# Mutating a minibinder against a DUF7079 protein

The starting design is a helical minibinder of 63 residues. It rests its first and third helices against a DUF7079 domain-containing protein from Xanthomonadaceae.

Target sequence: MPAPAPERRQVWQAMSALYLDTDIDNEVLSRVAEELARSPYPLDELQRILRQEVHPVLVANLYSVAPVWDGFDPRWLEEAITAHLRRPWPMRWWRGRAMRSHAVILWHRLIRRIAAARRRLNHAHAHAH

Starting design: QSKYKLPKRVENVRRLFEEVLGPEAIAEIEKLAEAKAKNPPEYAFFLLVFQDMFYEAFQRALQ

Co-folded model of the target and the binder:
Amino acid sequence: MPAPAPERRQVWQAMSALYLDTDIDNEVLSRVAEELARSPYPLDELQRILRQEVHPVLVANLYSVAPVWDGFDPRWLEEAITAHLRRPWPMRWWRGRAMRSHAVILWHRLIRRIAAARRRLNHAHAHAH
Amino acid sequence: QSKYKLPKRVENVRRLFEEVLGPEAIAEIEKLAEAKAKNPPEYAFFLLVFQDMFYEAFQRALQ
């Protein structure tokens, strides 16, 4: 199986911040959205990455008695998501069901922020030529 | 705060659901979780699960 693109790994890491055992306020949501806005992925692909790649792996941190709080190790995160994506479709679907509404709500909190950040990036680029 | 202190990860989730469902719905969900839980980890678990279930049911009722 080919190694994931660096841009996809960056998206995984950015989204992972939303599952940490630390305070996630509007400032954190905005910074994550800014990172996602710089990715090459359209909004619908970012939604799929969150719901089908990140959430099924990281939802366990919400239930953990020893949760990650200081950041998910990038190598571990890549390996865990890659392993999840190799699972048969029924297993991937089942794992994605836990706390599904949370992933939906997270996406709704991110989508407008990502779109707004992309508009700002487009204006800055146009100004610079 | 109720009888139980929430970990930050669970409080983050609670805040997201509160913004969508409103404080009255969250207060009722907290009462249910508190009534069922015997300790702080159980309270956090039931709160997470009940919020998710309530949101899903709420969405069906809007259809």
């Amino acid at each position: 199986m080919p190694a994931p693109a660096p841009e996809r790994r960056q998206v995984w890491q950015a989204m992972s911040a939303l599952y940490l055992d630390t305070d996630i306020d509007n400032e954190v949501l905005s910074r994550v959205a800014e990172e996602l806005a710089r990715s090459p992925y359209p909004l619908d692909e970012l939604q799929r990455i969150l719901r089908q790649e990140v959430h099924p792996v990281l939802v366990a941190n919400l239930y953990s008695v020893a949760p990650v709080w200081d950041g998910f190790d990038p190598r571990w995160l890549e390996e865990a998501i890659t392993a999840h994506l190799r699972r048969p479709w029924p297993m991937r679907w089942w794992r994605g069901r836990a706390m599904r509404s949370h992933a939906v709500i997270l996406w709704h909190r991110l989508i407008r922020r990502i779109a707004a950040a992309r508009r700002r990036l487009n204006h800055a680029h146009a100004h610079a030529h | 705060q109720s009888k139980y202190k929430l970990p930050k990860r669970v409080e983050n989730v609670r805040r997201l659901f509160e913004e969508v469902l409103g404080p009255e719905a969250i207060a009722e969900i907290e009462k249910l979780a508190e009534a069922k839980a015997k300790n702080p980890p159980e309270y956090a678990f039931f709160l997470l699960v009940f919020q998710d279930m309530f949101y899903e049911a709420f969405q069906r009722a809007l259809q």

Binder helix 1 runs from the target loop around Asp21 to the target helix bearing His102, Ile105 and Arg109. Helix 3 lies across the target's Tyr63, Met99 and Ser101. All structures and binding outcomes here come from computation, not from measurement. Each variant is made from, and compared with, the best design so far.

## R9A

Binder Arg9, in helix 1, forms a salt bridge with target Asp21, touches Pro67 and hydrogen-bonds to the target backbone at Asn61, Leu62 and Ser64. Does alanine raise, lower or preserve binding?

It lowers predicted binding, so Arg9 stays. The variant cannot be placed reliably on the target, but a methyl group is probably too small to fill this site between loops.

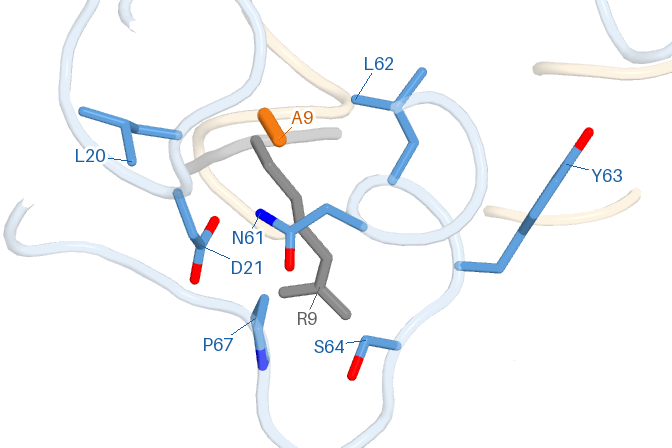
R9A, with the old side chain gray, the new one orange and target residues, including Asp21, Leu62 and Pro67, blue. Only one of the repeated predictions is pictured each time, with dashes for its possible hydrogen bonds; the description keeps to bonds found in a majority of the models.

## F17W

Binder Phe17, in helix 1, rests against target Ser101, His102 and Ile105. True or false: tryptophan here would favor binding?

False; it is predicted to disfavor binding and is dropped. Its contacts are uncertain, though the larger ring may not fit against the target helix.

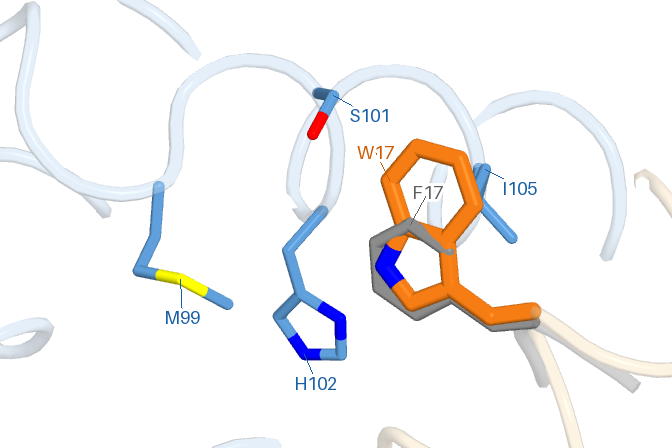
F17W beside target Met99, Ser101, His102 and Ile105.

## V49Q

Binder Val49, in helix 3, only grazes target Met99. Does glutamine favor or disfavor binding?

It favors binding in the model and is carried forward. Gln49 hydrogen-bonds to target Tyr63, and binder Phe17 gains contact with Met99. A longer, polar side chain may suit this spot better than valine.

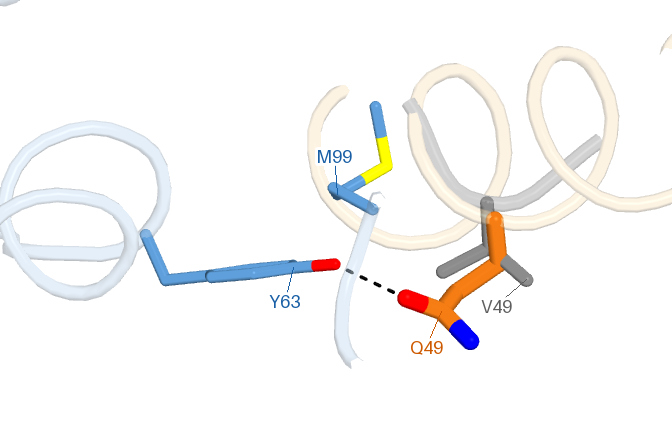
V49Q near target Tyr63 and Met99.

## Q49K

Binder Gln49 hydrogen-bonds to target Tyr63. Is replacing it with lysine likely to be harmful?

No, it is predicted to be beneficial, and Lys49 is kept. Lysine loses the hydrogen bond and merely brushes target Met99, so the contacts do not explain the gain.

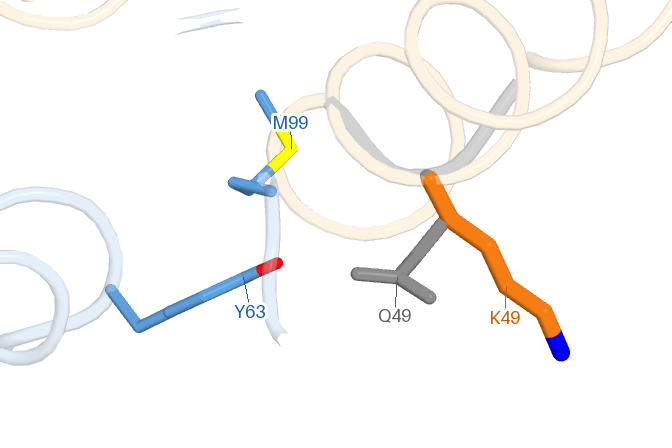
Q49K near target Tyr63 and Met99.

## E56Q

Binder Glu56, in helix 3, now has a salt bridge with target Arg100 and a hydrogen bond to Ser101. Does glutamine hurt binding?

Yes, it hurts predicted binding, so Glu56 stays. Gln56 keeps only a faint contact with Ser101, and losing both polar interactions may account for the cost in this design.

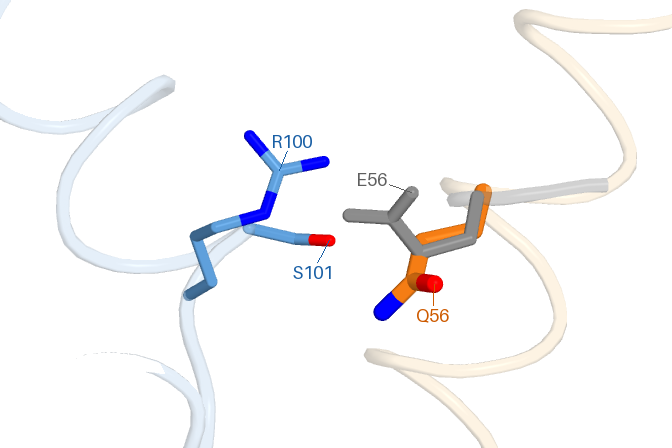
E56Q beside target Arg100 and Ser101.

## L62A

The binder's own Leu62, near the end of helix 3, has no lasting target contact. Should alanine here go into an affinity-maturation round?

No; it seems to undermine modelled binding. Ala62 also stays clear of the target, so the interface offers no explanation.

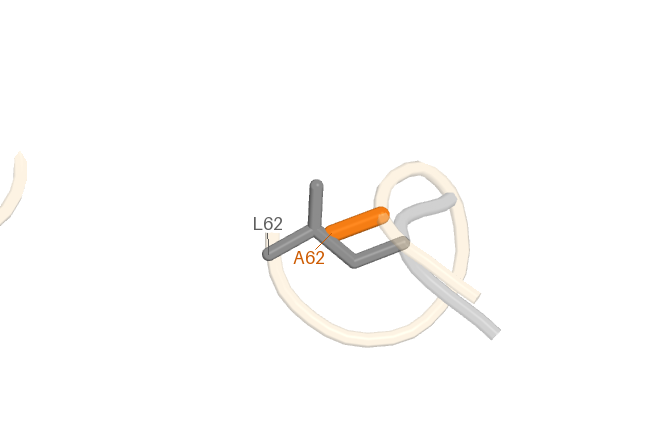
L62A on the binder, with no target residue close enough to draw.

## F17H

Binder Phe17 lies against target Met99, Ser101, His102 and Ile105. Does histidine raise, lower or preserve binding?

It raises predicted binding greatly and joins the best design so far. His17 still meets Ser101, His102 and Ile105, and adds a hydrogen bond to Ser101. Elsewhere, binder Asn12 gains contact with target Asp23, while binder Leu16 leaves target Ile105 and Leu106. A compact, polar ring probably suits this patch better than phenylalanine or tryptophan.

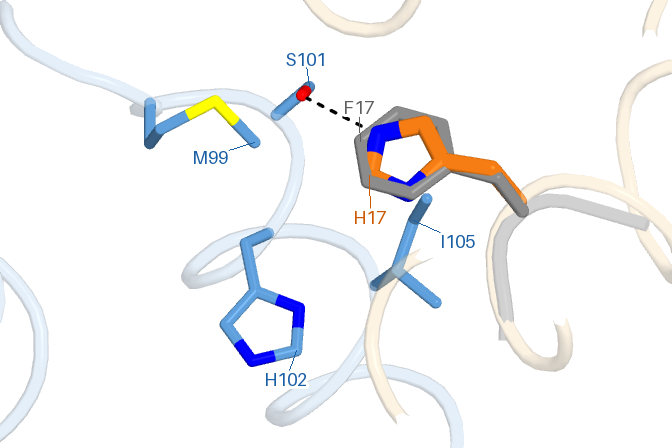
F17H among target Met99, Ser101, His102 and Ile105.

## K49Q + Q51L + Q59M

In binder helix 3, Lys49 skims target Met99, Gln51 skims target Ser101, and Gln59 makes no regular contact. Do glutamine, leucine and methionine, respectively, favor or disfavor binding?

Together they favor computed binding, and all three are kept. Gln49 restores the hydrogen bond to target Tyr63, while Leu51 and Met59 engage the target no more than their predecessors. No single mutation can take the credit, especially as lysine beats glutamine when position 49 changes alone.

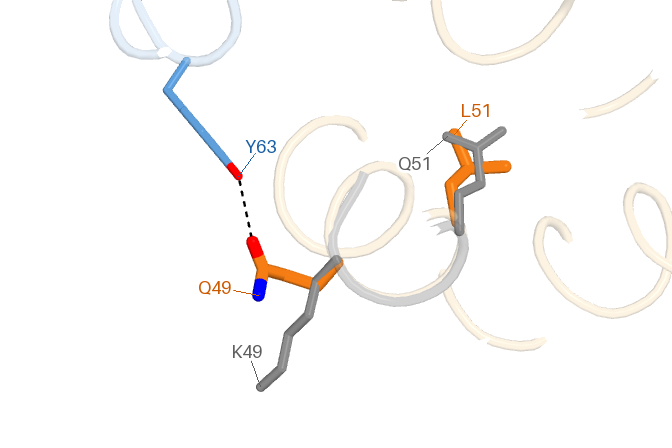
K49Q and Q51L, with target Tyr63.

## P7R + K8Q + E19L

Binder Pro7, in a loop, lightly touches target Asp21. In helix 1, Lys8 lies along target Asp21 to Asp23, with a backbone hydrogen bond to Asp21 and a salt bridge to Asp23. Binder Glu19 pairs with target Arg109. Is changing them to arginine, glutamine and leucine likely to be harmful?

Yes, the prediction is unfavorable, and the set is dropped. Arg7 reaches target Val65 and Pro67 and hydrogen-bonds to the Val65 backbone. However, Gln8 loses the backbone hydrogen bond, and neither it nor Leu19 can form a salt bridge. Those losses may outweigh the gains.

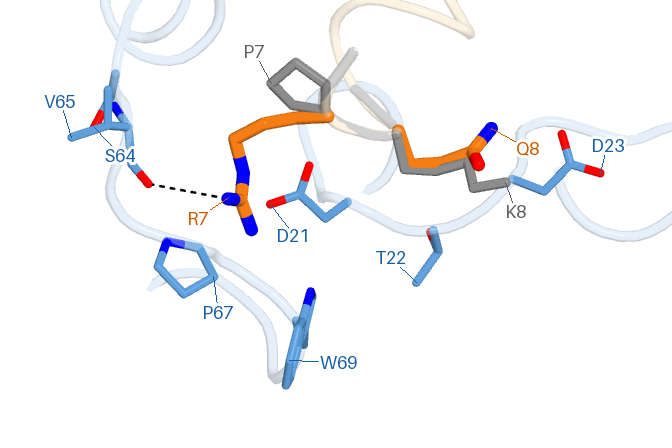
P7R and K8Q near target Asp21, Asp23, Val65 and Pro67.

## V10E

Binder Val10, in helix 1, makes only glancing contact with target Leu62. True or false: glutamate would favor binding?

False; it strongly disfavors predicted binding, and Val10 stays. No dependable binding arrangement emerges. A charge may be costly so near the hydrophobic leucine, or may disturb the binder's own packing.

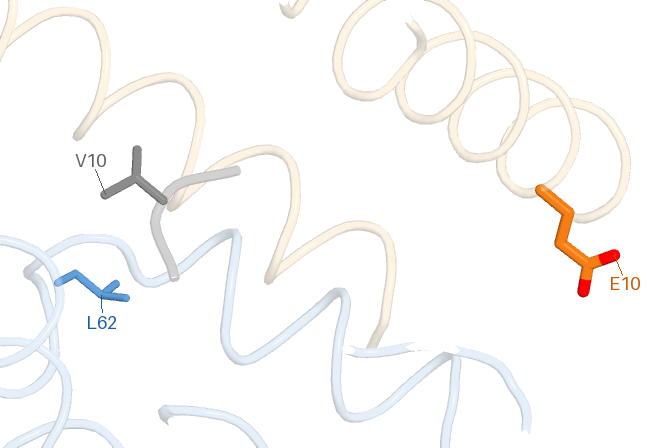
V10E laid onto the earlier design's pose, beside target Leu62.

## Y55V

Binder Tyr55, in helix 3, covers target Ser101 and Ile105. Does valine favor or disfavor binding?

It disfavors modelled binding by a wide margin and is discarded. Val55 touches the same residues, but probably covers less surface, and its branched side chain is less suited to a helix.

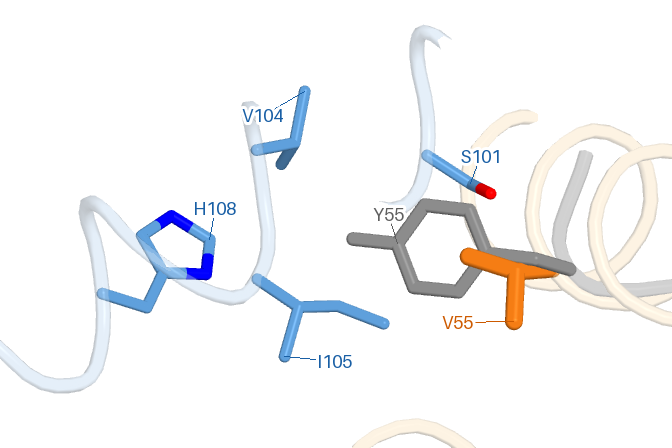
Y55V near target Ser101, Val104, Ile105 and His108.

## V10I + V13N + E56D

Binder Val10 grazes target Leu62, binder Val13 sits against target Leu62 and His102, and binder Glu56 pairs with target Arg100. Is changing them to isoleucine, asparagine and aspartate likely to be harmful?

Yes, it is predicted to be very harmful, and none is kept. The complex is too uncertain to read contacts from. Burying polar Asn13 against a leucine is a plausible cause, but the three effects cannot be separated.

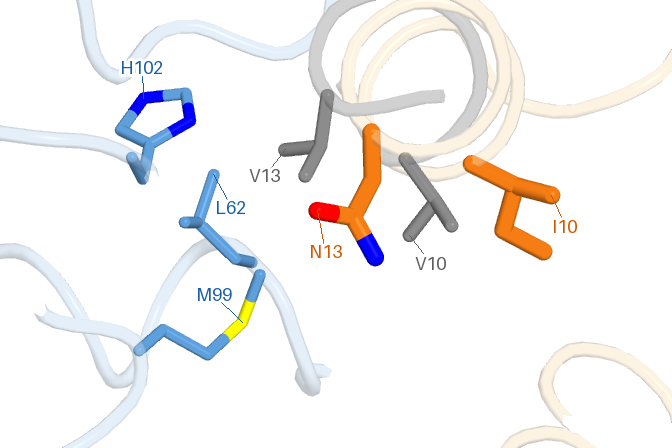
V10I and V13N near target Leu62, Met99 and His102.

## E56Q

In the best design so far, binder Glu56 retains its salt bridge with target Arg100 but has no hydrogen bond to Ser101. Does glutamine hurt binding in this setting?

No, predicted binding is essentially unchanged, and Glu56 stays. Gln56 only brushes Arg100 and Ser101. The salt bridge alone seems to be worth little, which may explain why the same mutation costs more when a hydrogen bond is also lost.

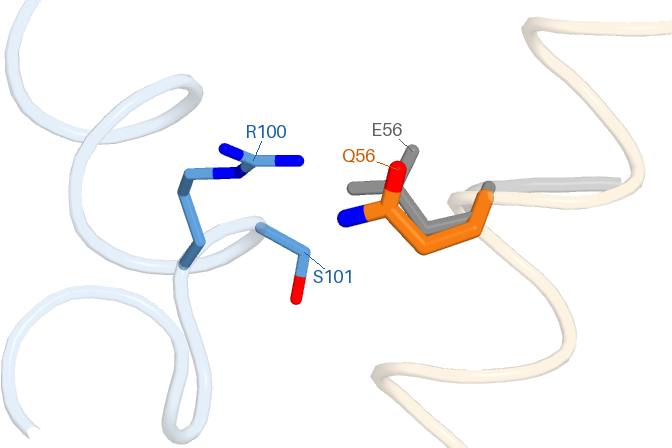
E56Q with target Arg100 and Ser101.

## K31R

Binder Lys31, in helix 2, has no persistent target contact. Should arginine here go into an affinity-maturation round?

It is optional; computed binding seems unaffected, and Lys31 remains. Arginine keeps the charge and likewise stays off the target, probably leaving little to change.

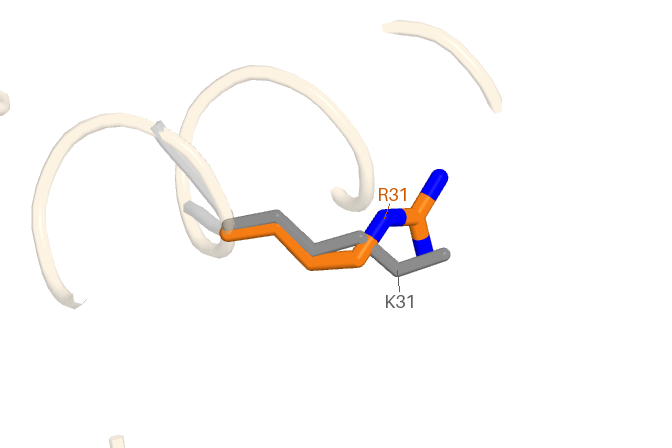
K31R, with no target residue near enough to show.

## D52Y

Binder Asp52, in helix 3, touches target Met99 and hydrogen-bonds to the backbone of Arg100 and Ser101 and to the Ser101 side chain. Does tyrosine raise, lower or preserve binding?

It lowers predicted binding sharply, so Asp52 stays. Tyr52 leans on target Met99 and Arg100 and hydrogen-bonds to the Arg97 backbone, but the original network is gone. A small carboxylate can accept hydrogen bonds from neighboring backbone amides, a role tyrosine probably cannot fill.

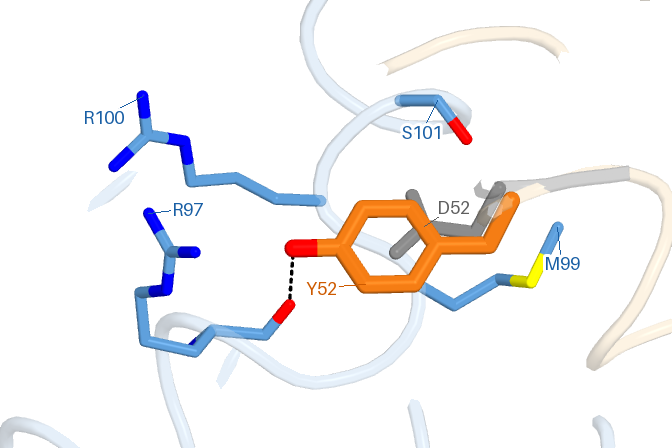
D52Y beside target Arg97, Met99, Arg100 and Ser101.

## H17F + Q49P + F50Y

Binder His17 and Gln49 hydrogen-bond to target Ser101 and Tyr63, respectively, while binder Phe50 has no stable target contact. True or false: changing them to phenylalanine, proline and tyrosine would favor binding?

False; predicted binding is far weaker, and the set is dropped. Both hydrogen bonds vanish, binder Lys8 loses its salt bridge to target Asp23, and Tyr50 stays off the target. Reversing F17H probably contributes, and proline may distort helix 3.

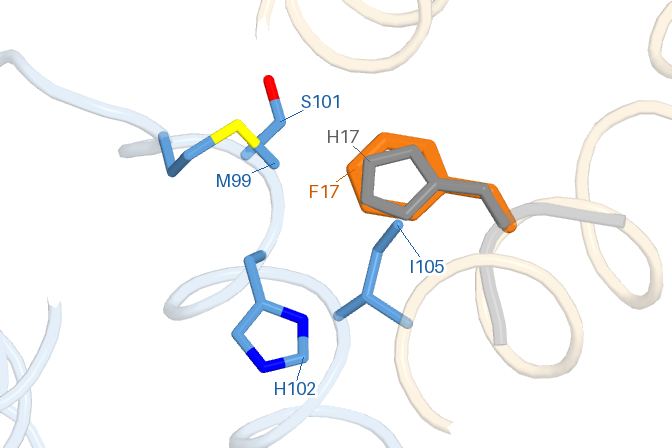
H17F near target Met99, Ser101, His102 and Ile105.

## Q49M

Binder Gln49 holds its hydrogen bond to target Tyr63. Does methionine favor or disfavor binding?

In the model it does neither, and Gln49 remains. Met49 just reaches target Met99, and binder Asp52 loses its bond to the target Arg100 backbone. As with lysine at position 49, the Tyr63 hydrogen bond appears dispensable.

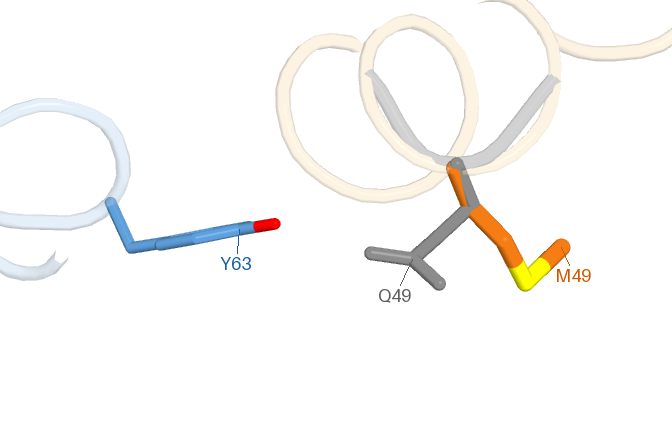
Q49M beside target Tyr63.

## R9V + L48M + E56R

Binder Arg9 pairs with target Asp21 and bonds to the backbone of Asn61 and Ser64. Binder Leu48 nestles against target Leu62, Tyr63 and Met99, and binder Glu56 pairs with target Arg100. Is changing them to valine, methionine and arginine likely to be harmful?

No, it is predicted to be neutral, and the design stays as it is. Val9 keeps a backbone hydrogen bond to Asp21 and touches target Leu20, Leu62 and Pro67. Met48 preserves leucine's contacts, while Arg56 sits near the like charge of target Arg97. Valine's packing may replace arginine's polar contacts in a way alanine cannot, though the mutations could also offset one another.

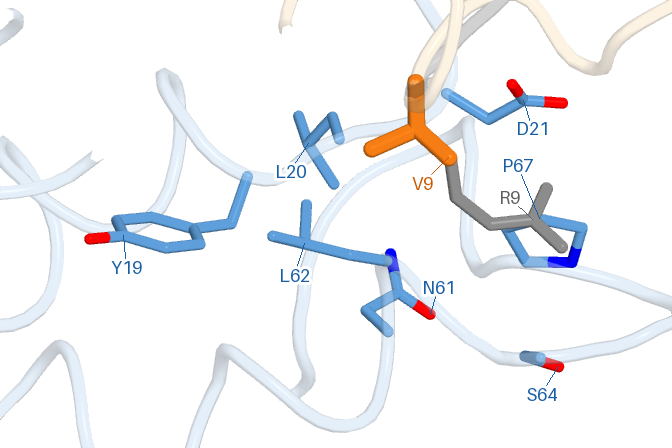
R9V among target Leu20, Asp21, Leu62 and Pro67.

## R15D

Binder Arg15, in helix 1, currently has no consistent target contact. Does aspartate hurt binding?

Yes, it hurts predicted binding badly, and Arg15 stays. Asp15 has no consistent contact either, though binder Asn12 loses touch with target Asp23. Because Arg15 pairs with Asp23 in the starting design, repulsion between the two aspartates is a reasonable inference.

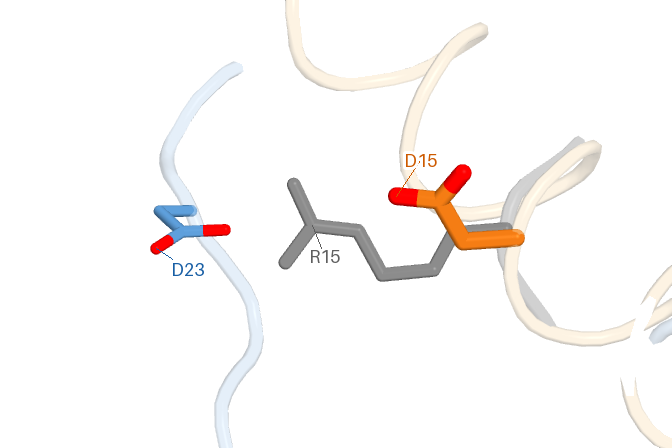
R15D near target Asp23.

## The best design and what the target wants

The best design overall comes from the K49Q + Q51L + Q59M variant. It carries F17H + V49Q + Q51L + Q59M relative to the start and is predicted to bind far better, with a confidently modelled interface.

Final sequence: QSKYKLPKRVENVRRLHEEVLGPEAIAEIEKLAEAKAKNPPEYAFFLLQFLDMFYEAFMRALQ

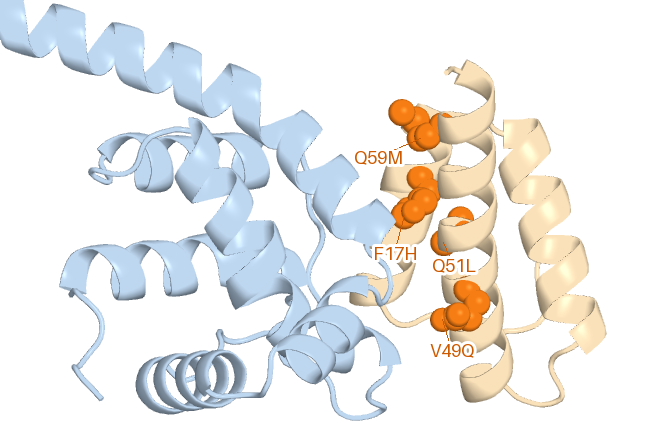
The whole final complex, with the target pale blue, the binder pale orange and side chains that differ from the start as orange spheres.

Around target Ser101, the predictions favor a compact, hydrogen-bonding histidine at binder position 17, a backbone-binding aspartate at 52 and a broad aromatic side chain at 55. Near target Leu62, they favor keeping binder positions 10, 13 and 48 hydrophobic, although only position 10 is tested alone.

Facing the target's acidic Asp21 and Asp23, the favored design offers Lys8, Arg9 and Asn12, with Arg15 nearby. Position 9 seems to need either arginine's polar reach or enough hydrophobic bulk to pack. Binder position 49 accepts glutamine, lysine or methionine, and the value of Glu56 depends on its surroundings.

The predictions argue against negative charge at binder positions 10 and 15, oversized rings at 17 and 52, valine at 55, alanine at 9 or 62 and, less certainly, proline within helix 3.